Researcher: How does a binder grip a surface of glycine-rich strands, where bare backbone lies between a few hydrophobic side chains and acidic loops? That is the problem this site on archaeal ribonuclease P protein component 1 poses for a nanobody.

The target sequence is: MIMDVRNLPWIGAGLTVVDAADPTLVGRSGLVMDETRNTLQLLEGDRALTLGKAGVSFSIDGFTTVIDGSLMRQRPEDRTNRNYPKV

The starting nanobody, numbered sequentially rather than by an antibody scheme, is: QVQLQESGGGLVQAGGSLRLSCAASGRIFIIAAMGWYRQAPGKEREFVATIFRHGATNYADSVKGRFTISRDNAKNTVYLQMNSLKPEDTAVYYCAAFQREIDEDWGRRKISKYWGQGTQVTVSS

Predicted structure:
Amino acid sequence: MIMDVRNLPWIGAGLTVVDAADPTLVGRSGLVMDETRNTLQLLEGDRALTLGKAGVSFSIDGFTTVIDGSLMRQRPEDRTNRNYPKV
Amino acid sequence: QVQLQESGGGLVQAGGSLRLSCAASGRIFIIAAMGWYRQAPGKEREFVATIFRHGATNYADSVKGRFTISRDNAKNTVYLQMNSLKPEDTAVYYCAAFQREIDEDWGRRKISKYWGQGTQVTVSS
Repeated sequence: MIMDVRNLPWIGAGLTVVDAADPTLVGRSGLVMDETRNTLQLLEGDRALTLGKAGVSFSIDGFTTVIDGSLMRQRPEDRTNRNYPKV
Repeated sequence: QVQLQESGGGLVQAGGSLRLSCAASGRIFIIAAMGWYRQAPGKEREFVATIFRHGATNYADSVKGRFTISRDNAKNTVYLQMNSLKPEDTAVYYCAAFQREIDEDWGRRKISKYWGQGTQVTVSS
């Protein structure tokens, strides 16, 4: 409530895939290790998993908001400063 | 500088149980995840389980249904309850912690990974 999760840094947070065009991704979770304009790099146990932001929706640990990854295709420094539409 | 101290290892017969603990101390900010890895003689270190700060968990397939990871955030401590132990679970078990660094650059944060010294678990047949 006090911060918009779309503007927070995601590195170091847990991420869970809520829905995806690829159904094998639904429910997978990992620690966000890095972010690019189009991707999220997760550590899932000892395995690296790269998610394309387009095609997934996800939650960030500590927040109930489901984030539409297709709307988050900005570099991290732009995303954290972007004025997103209110929900 | 985060130090990790494991405890609870030992010798147990097949079918038995052990509970491992690992406490983090030192310069602690936010430990985003803690977990357990293991290394048997002559093998590479392998993932066992992780738990995120808000409770989500991952397990290796070989331990699902037998092992349960939990954490106490106030104590910066992670636990591994190991049930139905098998001889193939014999290994040195290492605690790991993933600390989120204090934000000095809004666009990018860093994660530091810390390891414990390990605790021996031996399961006799």

Modeller: All structures and binding outcomes here are computed, not measured. Initially, the binder's F52 in CDR2 and its F98 and I111 in CDR3 surround target L31, while framework residues Y37 and F47 meet the target loop at G45. Each round is compared with the best design so far, the reference.

Researcher: How does the binder replacement A33→K compare with the reference in affinity?

Modeller: It is predicted to fall short. A33, in CDR1, only grazes target L31, and the lysine variant has no reliable pose. A long, charged side chain may fit poorly beside that leucine.

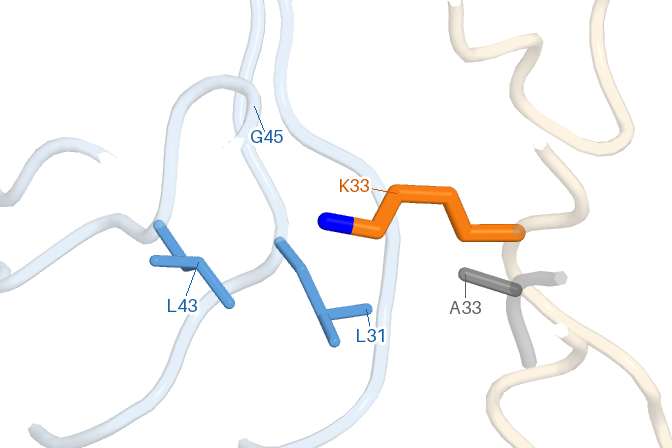
A33→K is shown with target L31, L43 and G45, with the old side chain gray, the new one orange and target residues blue. Only one of the repeated predictions is pictured each time, with dashes for its possible hydrogen bonds; the description keeps to bonds found in a majority of the models.

Researcher: Is the variant with F52→W and N58→S a tighter or a looser binder?

Modeller: Looser, by prediction. In the reference, F52 lies against target G14, G30 and L31, and binder N58 hydrogen-bonds to the backbone of target S29. The variant cannot be placed confidently, and neither CDR2 replacement can be blamed alone.

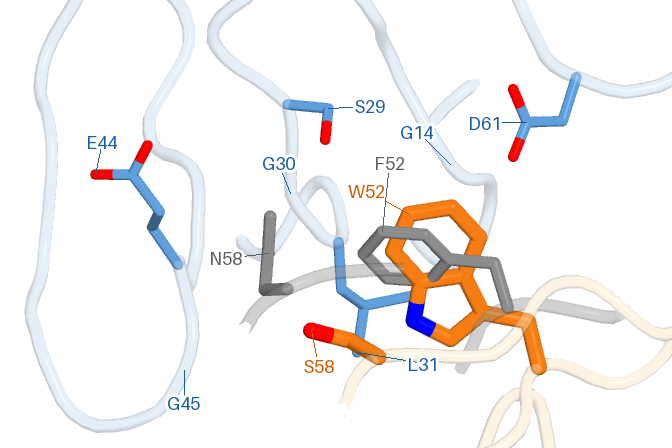
F52→W and N58→S are shown with target G14, S29, G30 and L31.

Researcher: Is A56→T an upgrade?

Modeller: Yes, a large predicted upgrade, and it becomes the reference. A56, in CDR2, scarcely reaches target D61. Threonine packs against that aspartate and makes two kinds of hydrogen bond to it, one involving backbone. Its hydroxyl plausibly suits the acidic loop.

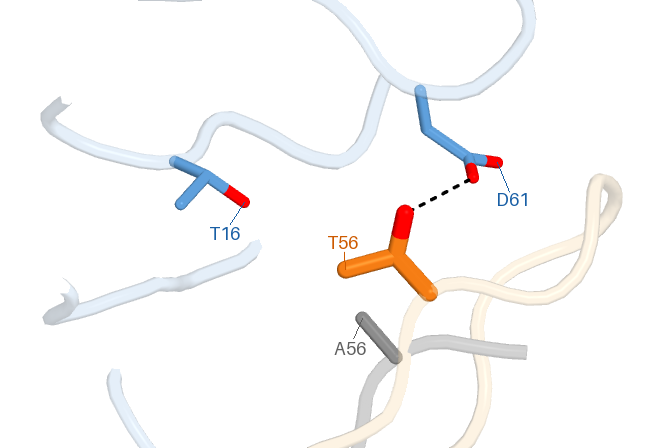
A56→T is shown with target T16 and D61.

Researcher: How would you describe the impact of F52→G on binding?

Modeller: Negative, most likely. The ring covers target G14, G30, L31 and now D61, whereas glycine only brushes target G12 and L31 in a different modelled pose. This flat patch seems to need a binder side chain to cover it.

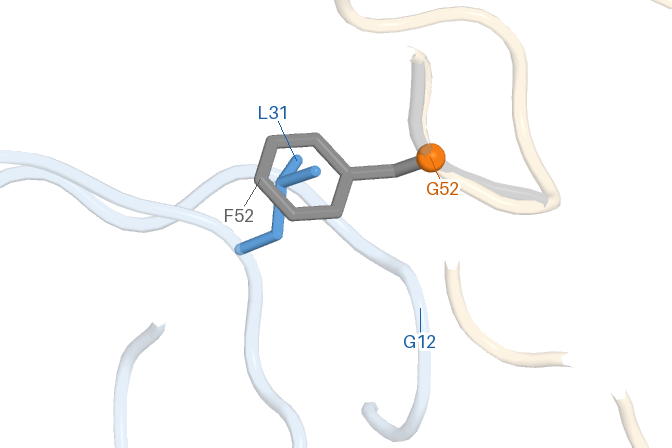
F52→G is shown with target G12 and L31, with the old binder laid onto the new pose.

Researcher: What would you expect F52→D with T56→I to do to binding?

Modeller: I expect them to weaken it greatly, and no dependable pose emerges. Aspartate puts negative charge where the ring meets target L31 and D61, while isoleucine removes the hydroxyl beside D61. Either could be costly.

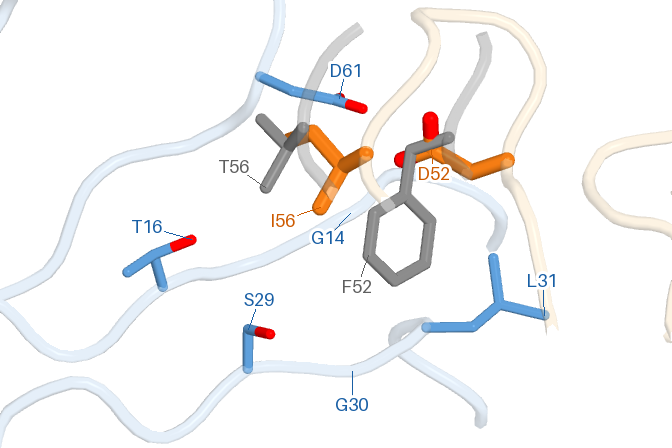
F52→D and T56→I are shown with target G14, G30, L31 and D61.

Researcher: How does F52→L with F98→Y compare with the reference?

Modeller: It is predicted to outperform it, and both replacements carry forward. Leucine keeps target G30 and L31 but gives up G14 and D61; tyrosine, like phenylalanine, rests on target L31 and L43. Binder A32 gains packing on target L31, and binder N58 on target G45. Meanwhile, binder Y37 loses its hold on G45, and binder H54 loses a backbone hydrogen bond to target D61. The interface may settle more comfortably overall, but the credit belongs to the pair.

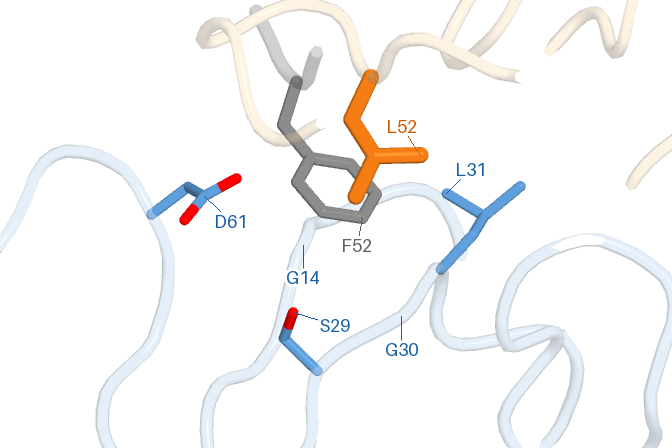
F52→L is shown with target G14, G30, L31 and D61.

Researcher: Does A32→V with Y98→T make a tighter or a looser binder?

Modeller: Much looser, in the prediction. Binder A32, in CDR1, sits against target G12 and L31, and binder Y98 spans target L31 and L43. Valine might crowd the strand, or threonine might be too short, but there is no trustworthy pose to decide.

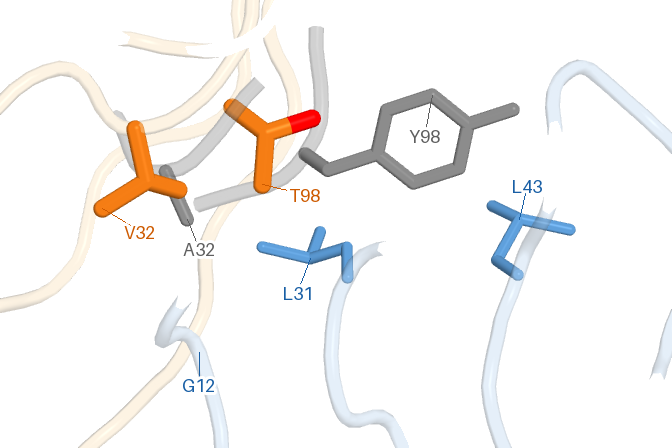
A32→V and Y98→T are shown with target G12, L31 and L43.

Researcher: Is A32→Y with H54→N an upgrade?

Modeller: No, a predicted downgrade. Tyrosine retains alanine's contacts with target G12 and L31. In CDR2, asparagine packs on target D61 as histidine does and adds a hydrogen bond. However, binder Y98 loses target L31, which may outweigh that bond.

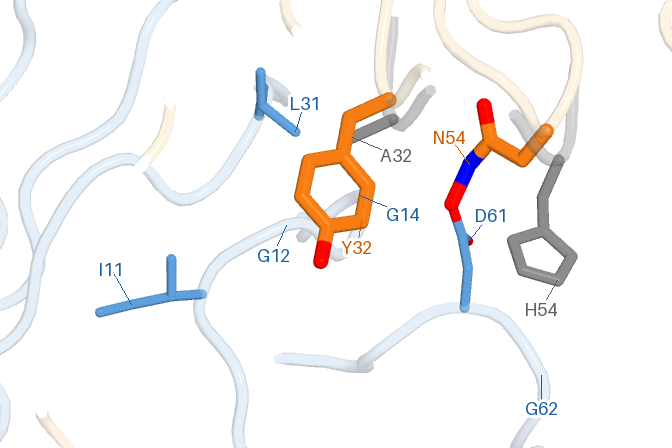
A32→Y and H54→N are shown with target G12, L31 and D61.

Researcher: What is the impact of I111→Y?

Modeller: Strongly negative, the model predicts. Isoleucine nestles against target I11 and M33, and tyrosine leaves no convincing pose. A large ring with a polar tip probably fits badly between those hydrophobic side chains.

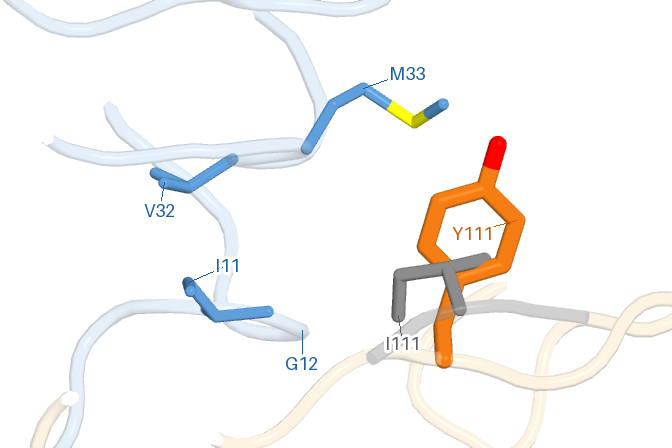
I111→Y is shown with target I11, G12, V32 and M33.

Researcher: What should L52→Y with I111→V do to binding?

Modeller: Probably weaken it, by prediction. Tyrosine keeps target G30 and L31 and adds hydrogen bonds to the backbone of target L43 and G45, while its CDR2 neighbours also gain contacts. But valine holds only target M33, losing I11. Binder A32 leaves target G12, and binder R109 loses its hydrogen bond to the target I11 backbone. Those losses may exceed the gains.

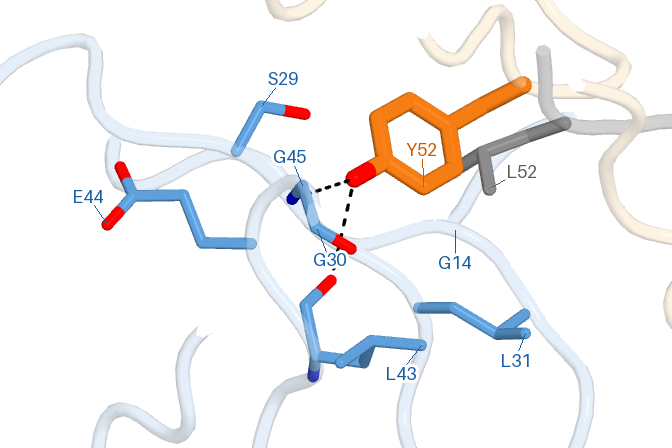
L52→Y is shown with target G30, L31, L43 and G45.

Researcher: How does G107→S with I111→L compare in affinity?

Modeller: It is predicted to match the reference closely, so neither replacement is kept. In CDR3, serine reaches target E77, where glycine has no steady contact. Leucine retains target I11 and M33 and adds G12 and L31, while other contacts come and go. An aliphatic side chain of isoleucine's size appears tolerated.

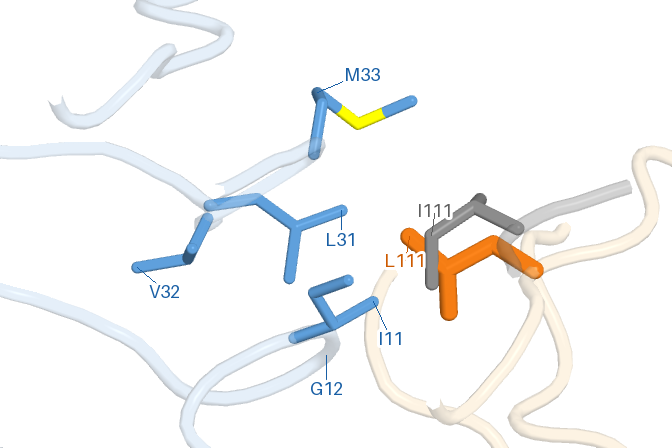
I111→L is shown with target I11, G12, L31 and M33.

Researcher: Is the R100→N variant tighter or looser?

Modeller: Neither; computed affinity is about that of the reference, which stays. Both residues at this CDR3 position lie against target G12, suggesting that arginine's charge contributes little.

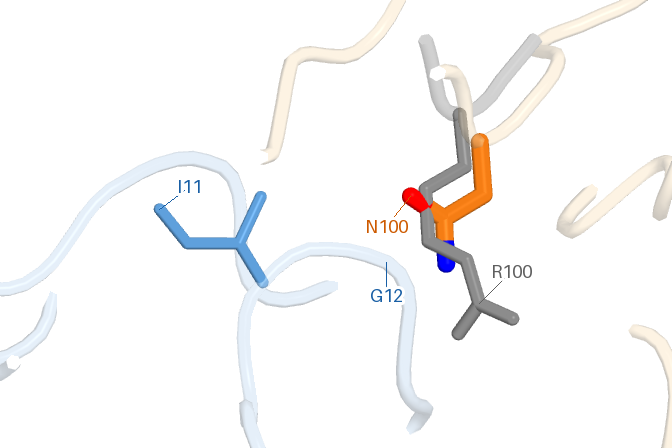
R100→N is shown with target I11 and G12.

Researcher: Is K110→W with I111→H an upgrade?

Modeller: No, a large predicted downgrade, without a reliable pose. In CDR3, K110 only skims target I11, whereas binder I111 packs against target I11 and M33. Histidine may misfit as tyrosine seems to, although tryptophan could contribute.

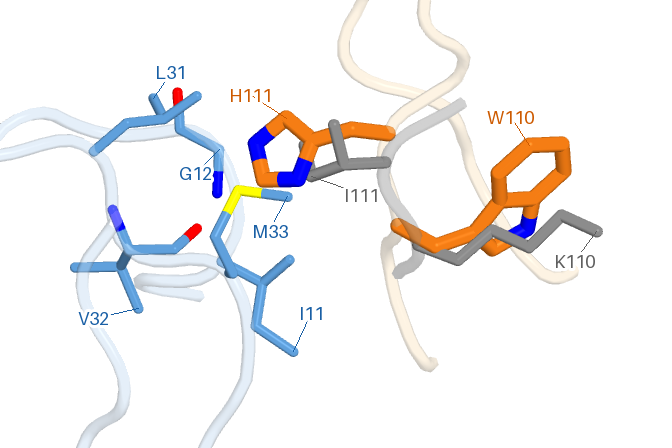
K110→W and I111→H are shown with target I11, G12, L31 and M33.

Researcher: How would you describe the impact of R100→L with R109→F?

Modeller: Positive, according to the prediction, and the pair joins the reference. Position 100 trades target G12 for I11. Phenylalanine, also in CDR3, keeps arginine's packing on target P9 and I11 without its backbone hydrogen bond. Nonpolar side chains plausibly suit this hydrophobic loop better, though their separate effects are unknown.

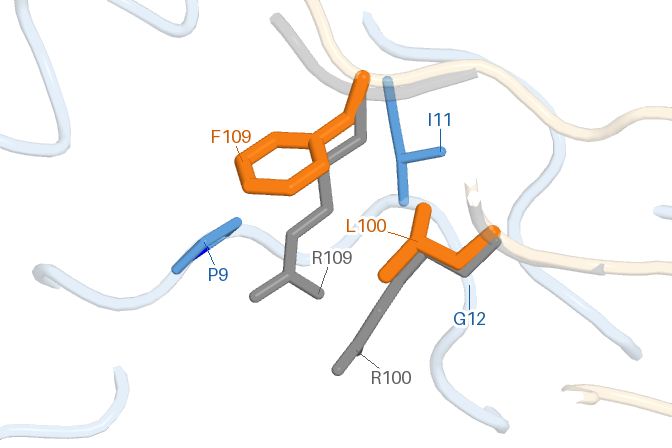
R100→L and R109→F are shown with target P9, I11 and G12.

Researcher: What would you expect N58→S with K110→F to do?

Modeller: Probably nothing to predicted binding, so the reference stands. Asparagine packs against target G45, while serine merely grazes target E44 and G45. Position 110 hardly reaches target I11 with either side chain. Both positions look peripheral here.

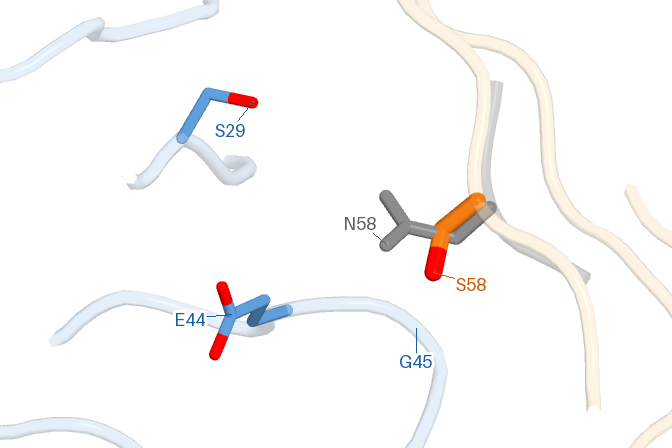
N58→S is shown with target S29, E44 and G45.

Researcher: How does A33→F with L52→F compare with the reference?

Modeller: It is predicted to fall far short. F33 packs on target L31, which alanine only brushes, and F52 adds target G14 to leucine's contacts. Binder Y37 and H54 regain their hydrogen bonds, while binder A32 loses target L31 and binder N58 loses target G45. Crowding around L31 is possible, but the contacts do not explain so large a drop.

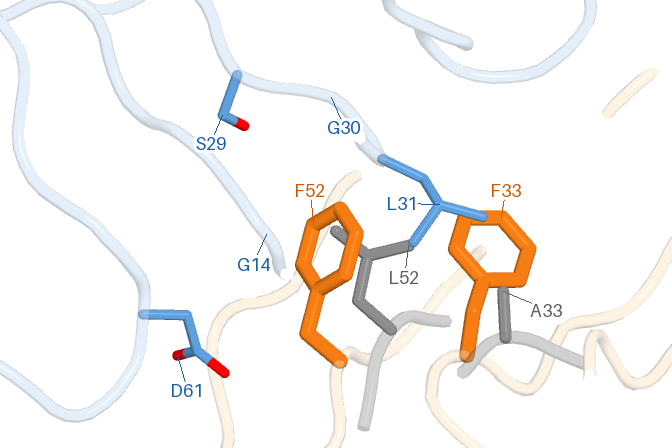
A33→F and L52→F are shown with target G14, G30, L31 and D61.

Researcher: Which design ranks highest overall?

Modeller: The one carrying F52→L, A56→T, F98→Y, R100→L and R109→F. It is predicted to bind far better than the start, with a confidently modelled interface.

Its sequence is: QVQLQESGGGLVQAGGSLRLSCAASGRIFIIAAMGWYRQAPGKEREFVATILRHGTTNYADSVKGRFTISRDNAKNTVYLQMNSLKPEDTAVYYCAAYQLEIDEDWGRFKISKYWGQGTQVTVSS

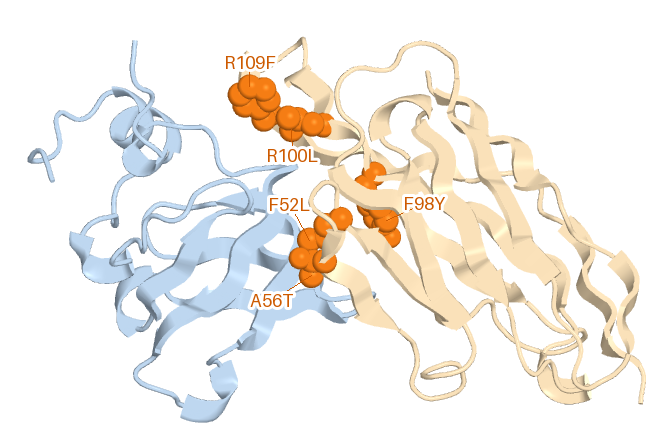
The whole final complex is shown with the target pale blue, the binder pale orange and side chains that differ from the start as orange spheres.

Researcher: What does this target want from a binder?

Modeller: The predictions favor well-fitted hydrophobic cover. Around target L31, that means a small binder A32, with leucine at 52 and tyrosine at 98 as a pair. Along target P9, I11 and M33, it means binder L100 and F109 together, and isoleucine or perhaps leucine at 111. They also favor threonine at binder 56, the only large gain from a single replacement, although its bonds to target D61 are not among the final design's main contacts.

They disfavor glycine at binder 52, lysine at 33 and polar rings at 111. Paired replacements also caution against enlarging 32 or 33, putting charge or larger rings at 52, and shortening 98. Extra hydrogen bonds do not ensure better predicted binding when packing is lost elsewhere.